# Fitting a nanobody to the loops of a toxin

The target is a toxin, or possibly one domain of it, and the binder is a 121-residue nanobody.

Target sequence: MNYFLHFLCYSNKKHYICNIKREASMKYSELHRKLRKAGCYPTNRVIAGHPEWYSPLTGKYFPTSHHEKQEVASGTLRKIYRDAGL

Starting nanobody: QVQLVESGGGSVQAGGSLRLSCAASGVTGSILGMGWFRQAPGKQREFVAAIRWGSGRTYYADSVKGRFTITRDNAKNTMYLQMDSLKPEDTAVYYCNALVYDESVGITLYWGQGTQVTVSS

Here is the predicted structure of the unmutated complex.
């Protein structure tokens, strides 16, 4: 998983946004592989267009995505990691 | 083959403490994680706490966070649940579980037989 920090740069009385590099380090295909290795699996349910998964370790249900090539947003990834017990 | 043996259950007064243990034996593969669930009469089994075996990361239900502490002894394939500041609402049968990976069969979830915890007001 590769992350680049987002930060504001300050220069004299002004604020600038530094070049922000956000390189997606994980697509849903890789996330699903990691989830399966951790003992998680998809249920037969779909909530608001999102496939539901289950973690036996934590007993939690959480949504992922059918769009295997899409990048997982960092906040979503953090929540899934917590819910799955990764 | 894999067996989980819980111990440490019992009765205490509200505000008291108990320490549960769960020892895994017969493991030929690798433990991915272990955890505790509980079930009170008439209720569904609910998650209490878990520990991911490799990283040691811990996860807690909101209802026990700050009061319960899960730990492991990697060398003994044993996990523990320290339960402090117990409340009558914590009364339940506590089950340990383990996710075990074995190359020949894949990932299997094993359950212990459960140990009763009773908290009196």
């Amino acid at each position: 998983m590769n992350y680049f920090l987002h930060f504001l740069c300050y220069s004299n009385k002004k604020h600038y946004i530094c070049n922000i590099k956000r390189e997606a380090s994980m697509k849903y295909s890789e996330l699903h592989r990691k989830l399966r290795k951790a003992g998680c699996y998809p249920t037969n349910r779909v909530i608001a267009g999102h496939p539901e998964w289950y973690s036996p370790l934590t007993g939690k249900y959480f949504p992922t995505s059918h769009h295997e090539k899409q990048e997982v947003a960092s906040g979503t990834l953090r929540k899934i990691y917590r819910d799955a017990g990764l | 083959q894999v067996q989980l043996v819980e111990s440490g259950g019992g009765s205490v007064q509200a505000g008291g403490s108990l320490r549960l243990s769960c020892a895994a034996s017969g493991v030929t593969g690798s433990i991915l994680g272990m955890g505790w669930f509980r079930q009170a009469p008439g209720k569904q089994r609910e998650f209490v706490a878990a520990i991911r075996w490799g990283s040691g990361r811990t996860y807690y239900a909101d209802s026990v966070k700050g009061r319960f502490t899960i730990t492991r002894d990697n060398a003994k394939n044993t996990m523990y649940l320290q339960m402090d500041s117990l409340k009558p609402e914590d009364t339940a049968v506590y089950y340990c579980n383990a996710l075990v990976y074995d190359e020949s069969v894949g990932i299997t979830l094993y359950w212990g037989q459960g140990t009763q915890v009773t908290v009196s007001s």

Residues are numbered sequentially along each chain, not by an antibody scheme. The structures here are computed, and each outcome reflects a predicted interface score, not a measured affinity.

The nanobody sits mainly on target loops. Its framework residues Phe37 and Phe47 rest on target Gly59 and Thr58. In CDR2, the second binding loop, Ala50 meets target Leu57, and Arg52 hydrogen-bonds to the backbone of target Ala38 and Gly85. Binder Tyr59 lies against target Gly85 and bonds to the backbone of target Leu86. In CDR3, Ile107 and Leu109 lean on target Gly39 and Pro56.

Each candidate adds mutations to the running best, initially this starting nanobody.

## Candidate 1: Ser59 and Gln99

With serine in place of Tyr59 and glutamine in place of Leu99, computed binding goes down sharply. Serine lacks the ring that reaches target Gly85 and Leu86, while glutamine puts a polar group near target Ala38, Gly39 and Pro56. No reliable pose emerges, and either mutation could be responsible.

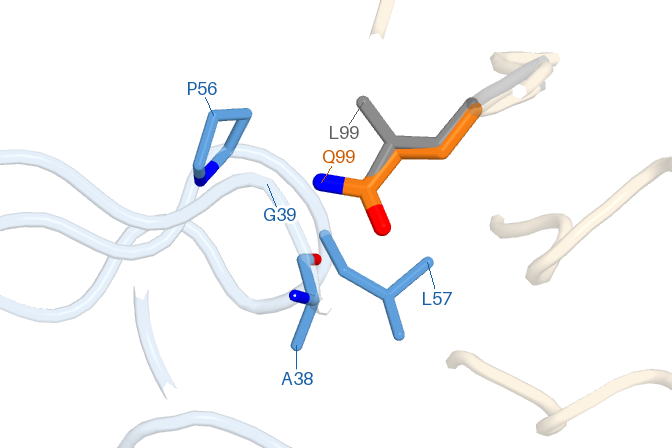
Glutamine (orange) in place of Leu99 (gray), with target Ala38, Gly39, Pro56 and Leu57 in blue. Each close-up shows one of several predicted models, with close polar atoms joined by dashes; the description keeps to bonds found in a majority of the models.

## Candidate 2: Arg30, Tyr32, Ile100 and Tyr104

Putting arginine in place of Ser30, tyrosine in place of Leu32, isoleucine in place of Val100 and tyrosine in place of Ser104 ranks far lower. Of the original four, only Leu32 reaches the target, brushing its Lys37 and Ala38. Crowding there is plausible, but the new pose is too uncertain to tell.

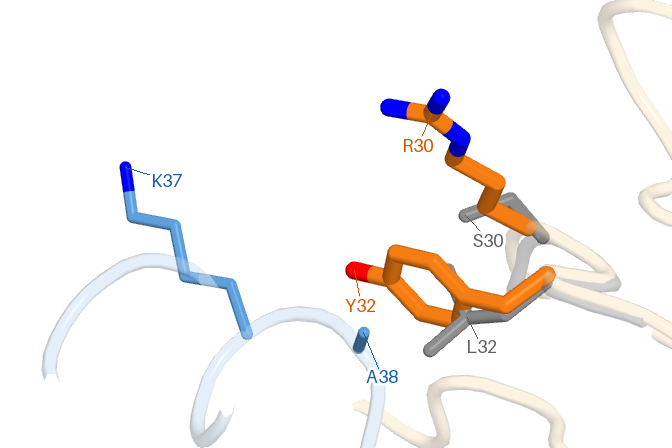
Tyrosine in place of Leu32 and arginine in place of Ser30, with target Lys37 and Ala38.

## Candidate 3: Trp32

With tryptophan in place of Leu32, predicted binding is much weaker. A light touch on target Lys37 and Ala38 gives way to an uncertain complex, suggesting there is little room for a large ring.

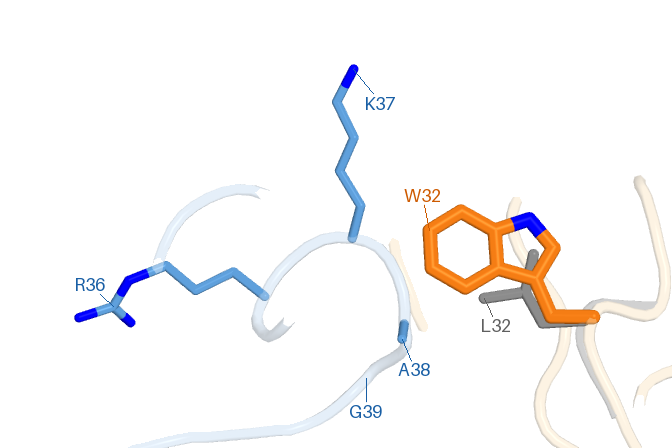
Tryptophan in place of Leu32, with target Arg36 through Gly39.

## Candidate 4: Ser32

Serine in place of Leu32 is expected to enhance affinity. Leucine grazes target Lys37 and Ala38, whereas serine grazes only Lys37, so added contact does not explain the gain. A small polar side chain may simply sit more comfortably at this edge. This becomes the running best.

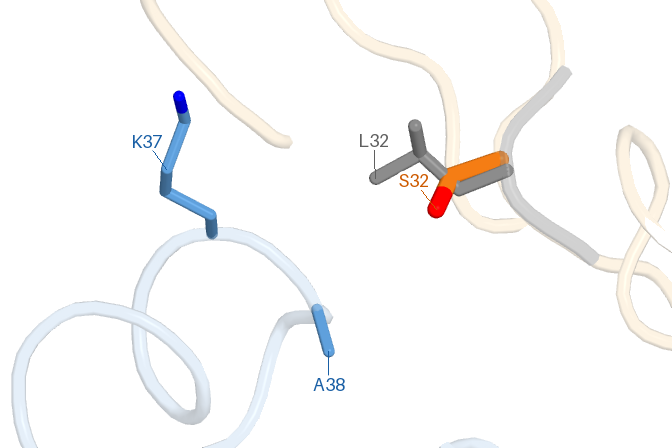
Serine in place of Leu32, with target Lys37 and Ala38.

## Candidate 5: His109

Histidine in place of Leu109 is far inferior by the score. Leucine offers a nonpolar surface to the ring of target Pro56. The more polar histidine may be a poor substitute in this setting, and no dependable pose is found.

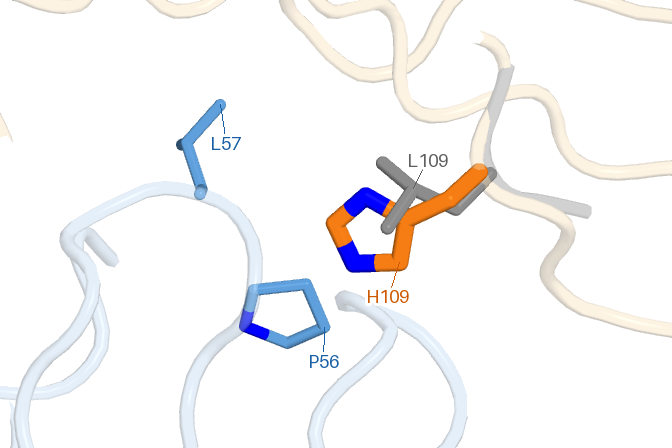
Histidine in place of Leu109, with target Pro56 and Leu57.

## Candidate 6: Ser99 and His109

With serine in place of Leu99 and histidine in place of Leu109, computed binding goes down steeply. In the running best, both leucines press on target Pro56, and Leu99 also meets target Leu57. Losing that hydrophobic cover may be why the pose becomes uncertain.

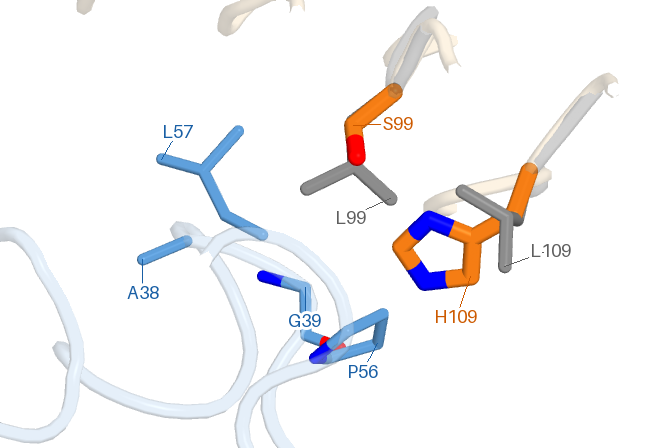
Serine in place of Leu99 and histidine in place of Leu109, with target Pro56 and Leu57.

## Candidate 7: Val51, Lys52, Tyr57 and Arg59

This candidate has valine in place of Ile51, lysine in place of Arg52, tyrosine in place of Arg57 and arginine in place of Tyr59. It ranks much lower. Binder Arg52 and Tyr59 supply the hydrogen bonds to the backbone of target Ala38, Gly85 and Leu86, and replacing both may loosen that hold. No clear pose is available to check.

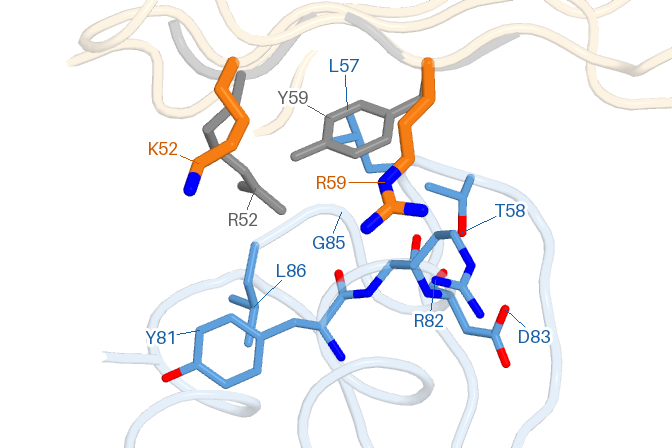
Lysine in place of Arg52 and arginine in place of Tyr59, with target Leu57, Gly85 and Leu86.

## Candidate 8: Val51 and Ser99

Valine in place of Ile51 with serine in place of Leu99 is expected to reduce affinity greatly. Binder Ile51 only skims target Leu57, so the loss of leucine's packing on target Pro56 and Leu57 seems the likelier cause. The new contacts cannot be placed reliably.

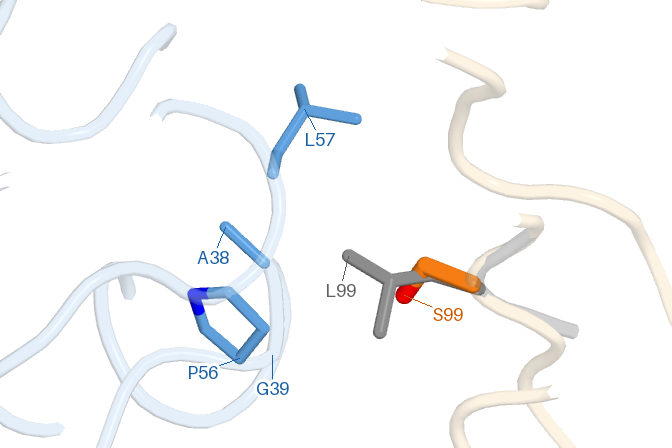
Serine in place of Leu99, with target Ala38, Gly39, Pro56 and Leu57.

## Candidate 9: Thr32 and Asp54

With threonine in place of Ser32 and aspartate in place of Gly54, predicted binding is far weaker. Binder Ser32 hardly reaches target Lys37, and binder Gly54 has no lasting contact. The contacts therefore do not explain the drop or the loss of a clear pose.

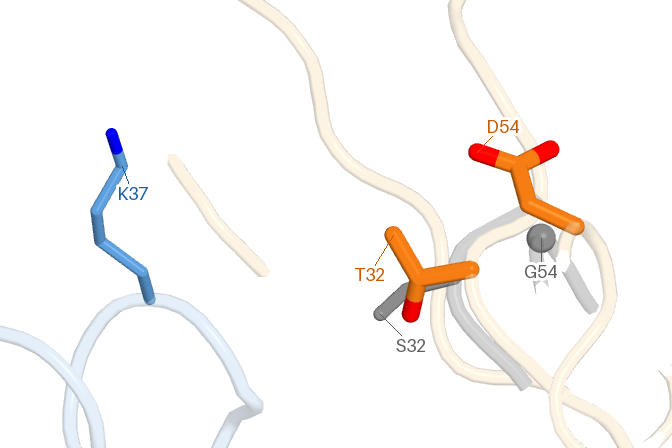
Threonine in place of Ser32 and aspartate in place of Gly54, with target Lys37.

## Candidate 10: Leu51 and Arg59

Pairing leucine in place of Ile51 with arginine in place of Tyr59 is markedly inferior by the score. Flexible, charged arginine may fail to reproduce the tyrosine's fit against target Gly85 and Leu86. The pose is unresolved, and the leucine could also contribute.

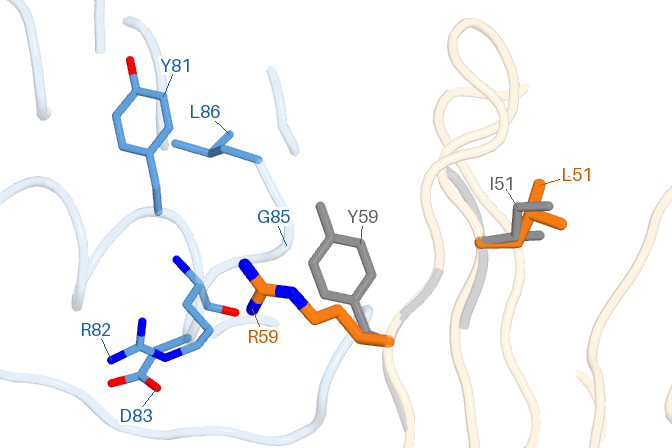
Arginine in place of Tyr59 and leucine in place of Ile51, with target Arg82, Gly85 and Leu86.

## Candidate 11: Val51 and Trp59

With valine in place of Ile51 and tryptophan in place of Tyr59, computed binding goes up. Tryptophan gives up the tyrosine's hydrogen bond but spreads across target Arg82, Gly85 and Leu86, and binder Arg57 gains packing on that same leucine. Valine keeps a faint touch on target Leu57. The broader ring is the likelier contributor, though it is not tested alone. Both mutations join the running best.

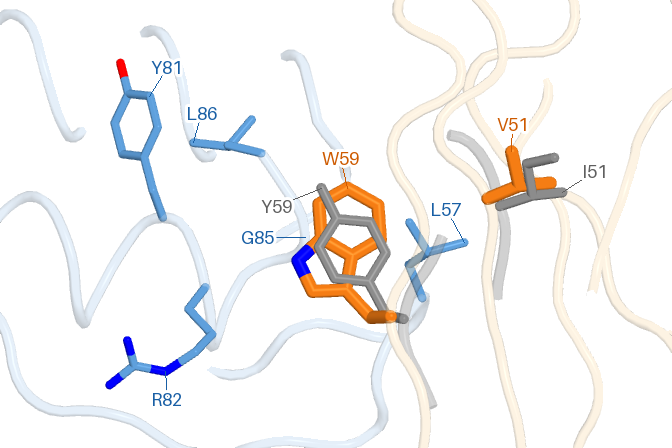
Tryptophan in place of Tyr59 and valine in place of Ile51, with target Leu57, Arg82, Gly85 and Leu86.

## Candidate 12: Tyr57

Tyrosine in place of Arg57 ranks far lower. The arginine lies against target Leu86 and hydrogen-bonds to its backbone, while the variant has no trustworthy pose. Because that leucine ends the modelled chain, a positive charge may suit its terminal carboxylate.

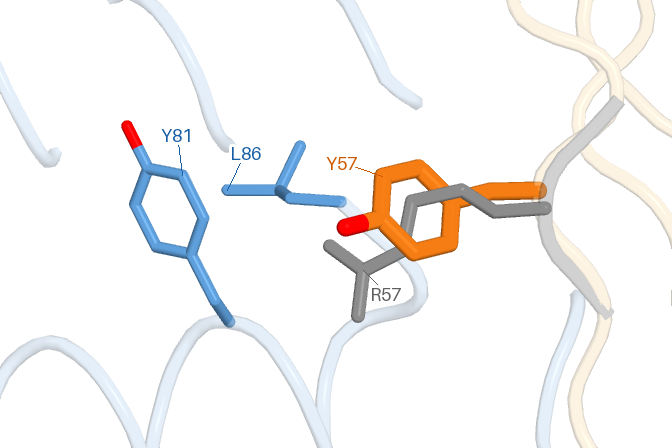
Tyrosine in place of Arg57, with target Tyr81 and Leu86.

## Candidate 13: Ser35, Ile52, Tyr59 and Ala99

The mutations are serine in place of Gly35, isoleucine in place of Arg52, tyrosine in place of Trp59 and alanine in place of Leu99. Predicted binding is much weaker. Isoleucine cannot make arginine's hydrogen bonds, and the smaller side chains at 59 and 99 offer less packing surface. With no settled pose, the causes cannot be separated.

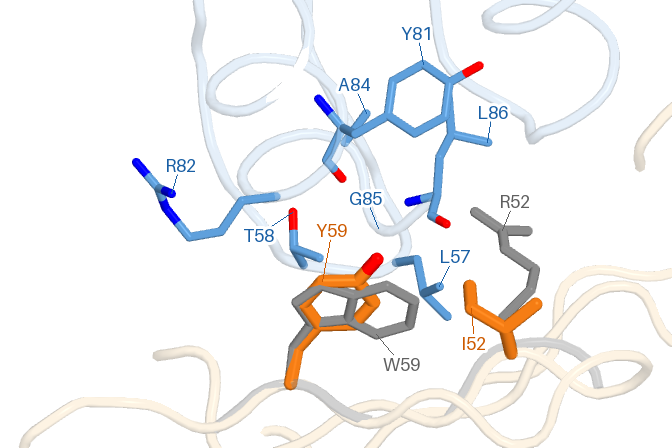
Tyrosine in place of Trp59 and isoleucine in place of Arg52, with target Arg82, Gly85 and Leu86.

## Candidate 14: Ser52

With serine in place of Arg52, computed binding goes down heavily. The arginine bridges the backbone of target Ala38 and Gly85. Serine is probably too short to span those two loops, and no convincing complex is predicted.

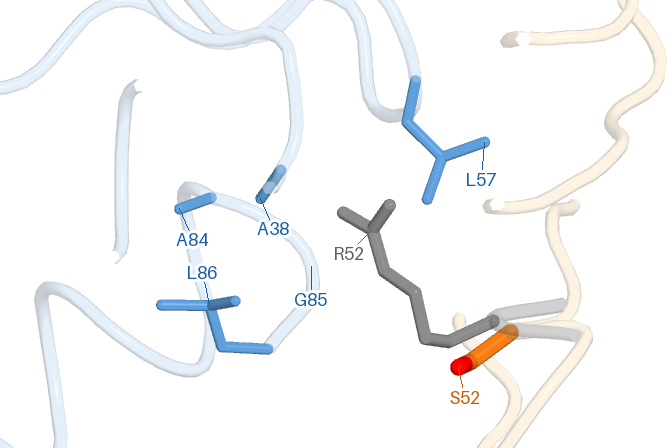
Serine in place of Arg52, with target Ala38, Leu57 and Gly85.

## Candidate 15: Asp54, Ser99, Trp101 and His109

This candidate has aspartate in place of Gly54, serine in place of Leu99, tryptophan in place of Tyr101 and histidine in place of Leu109. It is superior by the score, and all four mutations enter the running best.

Binder Trp101 rests on target Lys37, where tyrosine had no steady contact. His109 leaves target Pro56 for target Gly39 and Tyr41, hydrogen-bonding to the glycine's backbone. Binder Ser99 only brushes the target, and Asp54 makes no consistent contact.

Elsewhere, binder Ser32 now bonds to the backbone of target Lys37 and meets target Ala38. Binder Phe37 shifts from target Leu57 and Gly59 to Pro56, and binder Arg52 loses its bond to target Ala38.

The Ser99 and His109 pair ranks far lower in candidate 6, so its value appears to depend on context. Trp101 may support a different seating of CDR3, but no candidate isolates it.

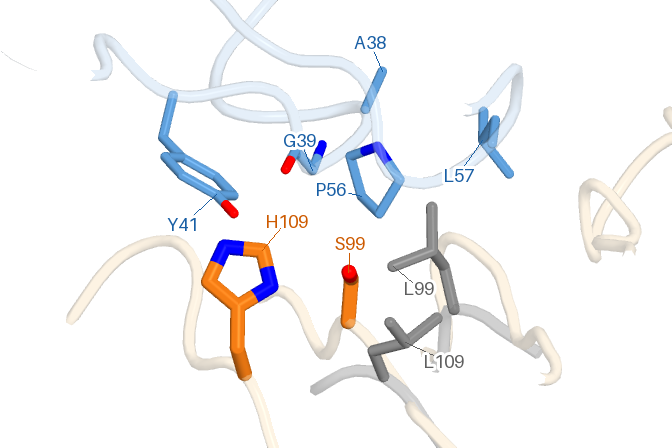
Serine in place of Leu99 and histidine in place of Leu109, with target Gly39, Tyr41 and Pro56.

## Candidate 16: Val32, Gly50, Lys52 and Gln57

With valine in place of Ser32, glycine in place of Ala50, lysine in place of Arg52 and glutamine in place of Arg57, predicted binding is about the same. Lysine preserves the bond to target Gly85, and valine still meets target Ala38.

These contacts may be enough to tolerate the losses: the bond to target Lys37, a faint touch on target Leu86, some packing on target Leu57 and Leu86, and binder Ile107's contact with target Arg36. The running best is unchanged.

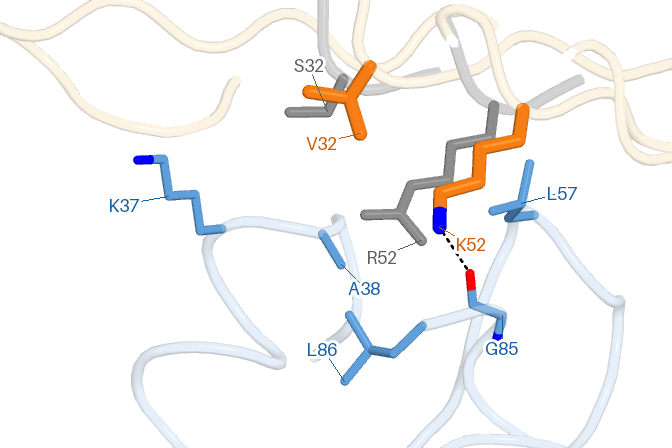
Lysine in place of Arg52 and valine in place of Ser32, with target Lys37, Ala38, Leu57 and Gly85.

## Candidate 17: Tyr59, Leu99, Pro107 and Ile109

Combining tyrosine in place of Trp59, leucine in place of Ser99, proline in place of Ile107 and isoleucine in place of His109 ranks far lower. The ring covering target Leu57, Thr58 and Gly85 shrinks, the histidine that bonds to target Gly39 disappears, and proline may distort CDR3. Any of these could account for the uncertain pose.

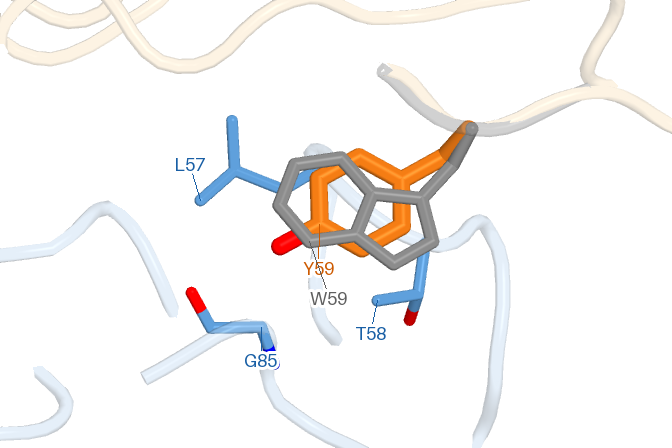
Tyrosine in place of Trp59, with target Leu57, Thr58 and Gly85.

## Candidate 18: Gly32 and Pro107

Glycine in place of Ser32 with proline in place of Ile107 is expected to reduce affinity sharply. Together, the original residues hold the target from Arg36 to Gly39. Both replacements alter backbone flexibility and may reshape their loops, though no reliable pose shows how.

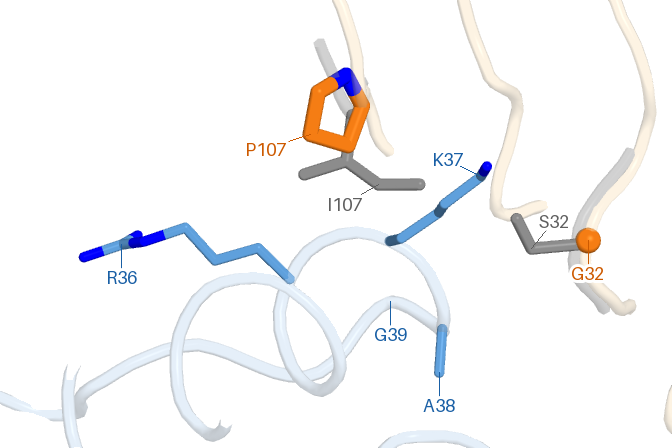
Proline in place of Ile107 and glycine in place of Ser32, with target Arg36 through Gly39.

## The final design

Candidate 15 is the best overall, ranking far higher than the start, with a confidently predicted interface. It carries Ser32, Val51, Asp54, Trp59, Ser99, Trp101 and His109.

Final nanobody: QVQLVESGGGSVQAGGSLRLSCAASGVTGSISGMGWFRQAPGKQREFVAAVRWDSGRTWYADSVKGRFTITRDNAKNTMYLQMDSLKPEDTAVYYCNASVWDESVGITHYWGQGTQVTVSS

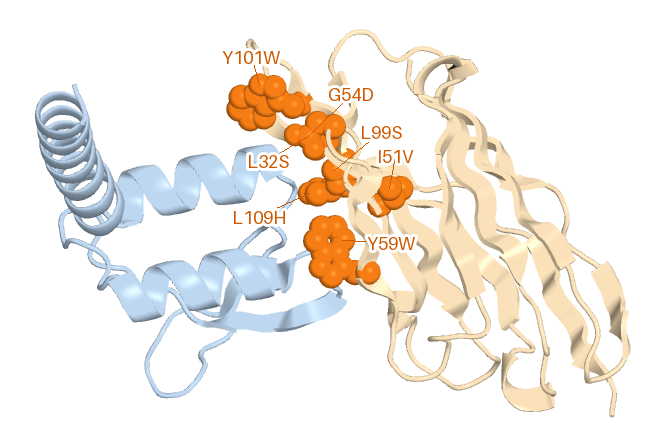
The final complex, with the target pale blue, the binder pale orange and side chains that differ from the start as orange spheres.

## What this target wants

The predictions favor nonpolar cover over target Pro56 through Gly59, supplied by binder Phe37, Phe47, Ala50 and a broad aromatic at 59. They also favor a long, positive hydrogen-bond donor at binder position 52, reaching the backbone of target Gly85. Arginine serves, and lysine is tolerated in one combination.

Along target Arg36 through Tyr41, the favored arrangement is a small binder residue at 32, isoleucine at 107, tryptophan at 101 and histidine at 109. Ser99 and His109 are favored only in the combination that includes Trp101 and Asp54. In the earlier designs, leucines rank higher at both positions.

The predictions argue against bulky rings at binder position 32, a short side chain at 52 and tyrosine at 57. Serine or arginine at 59 and proline at 107 also look unfavorable, though each appears only alongside other mutations.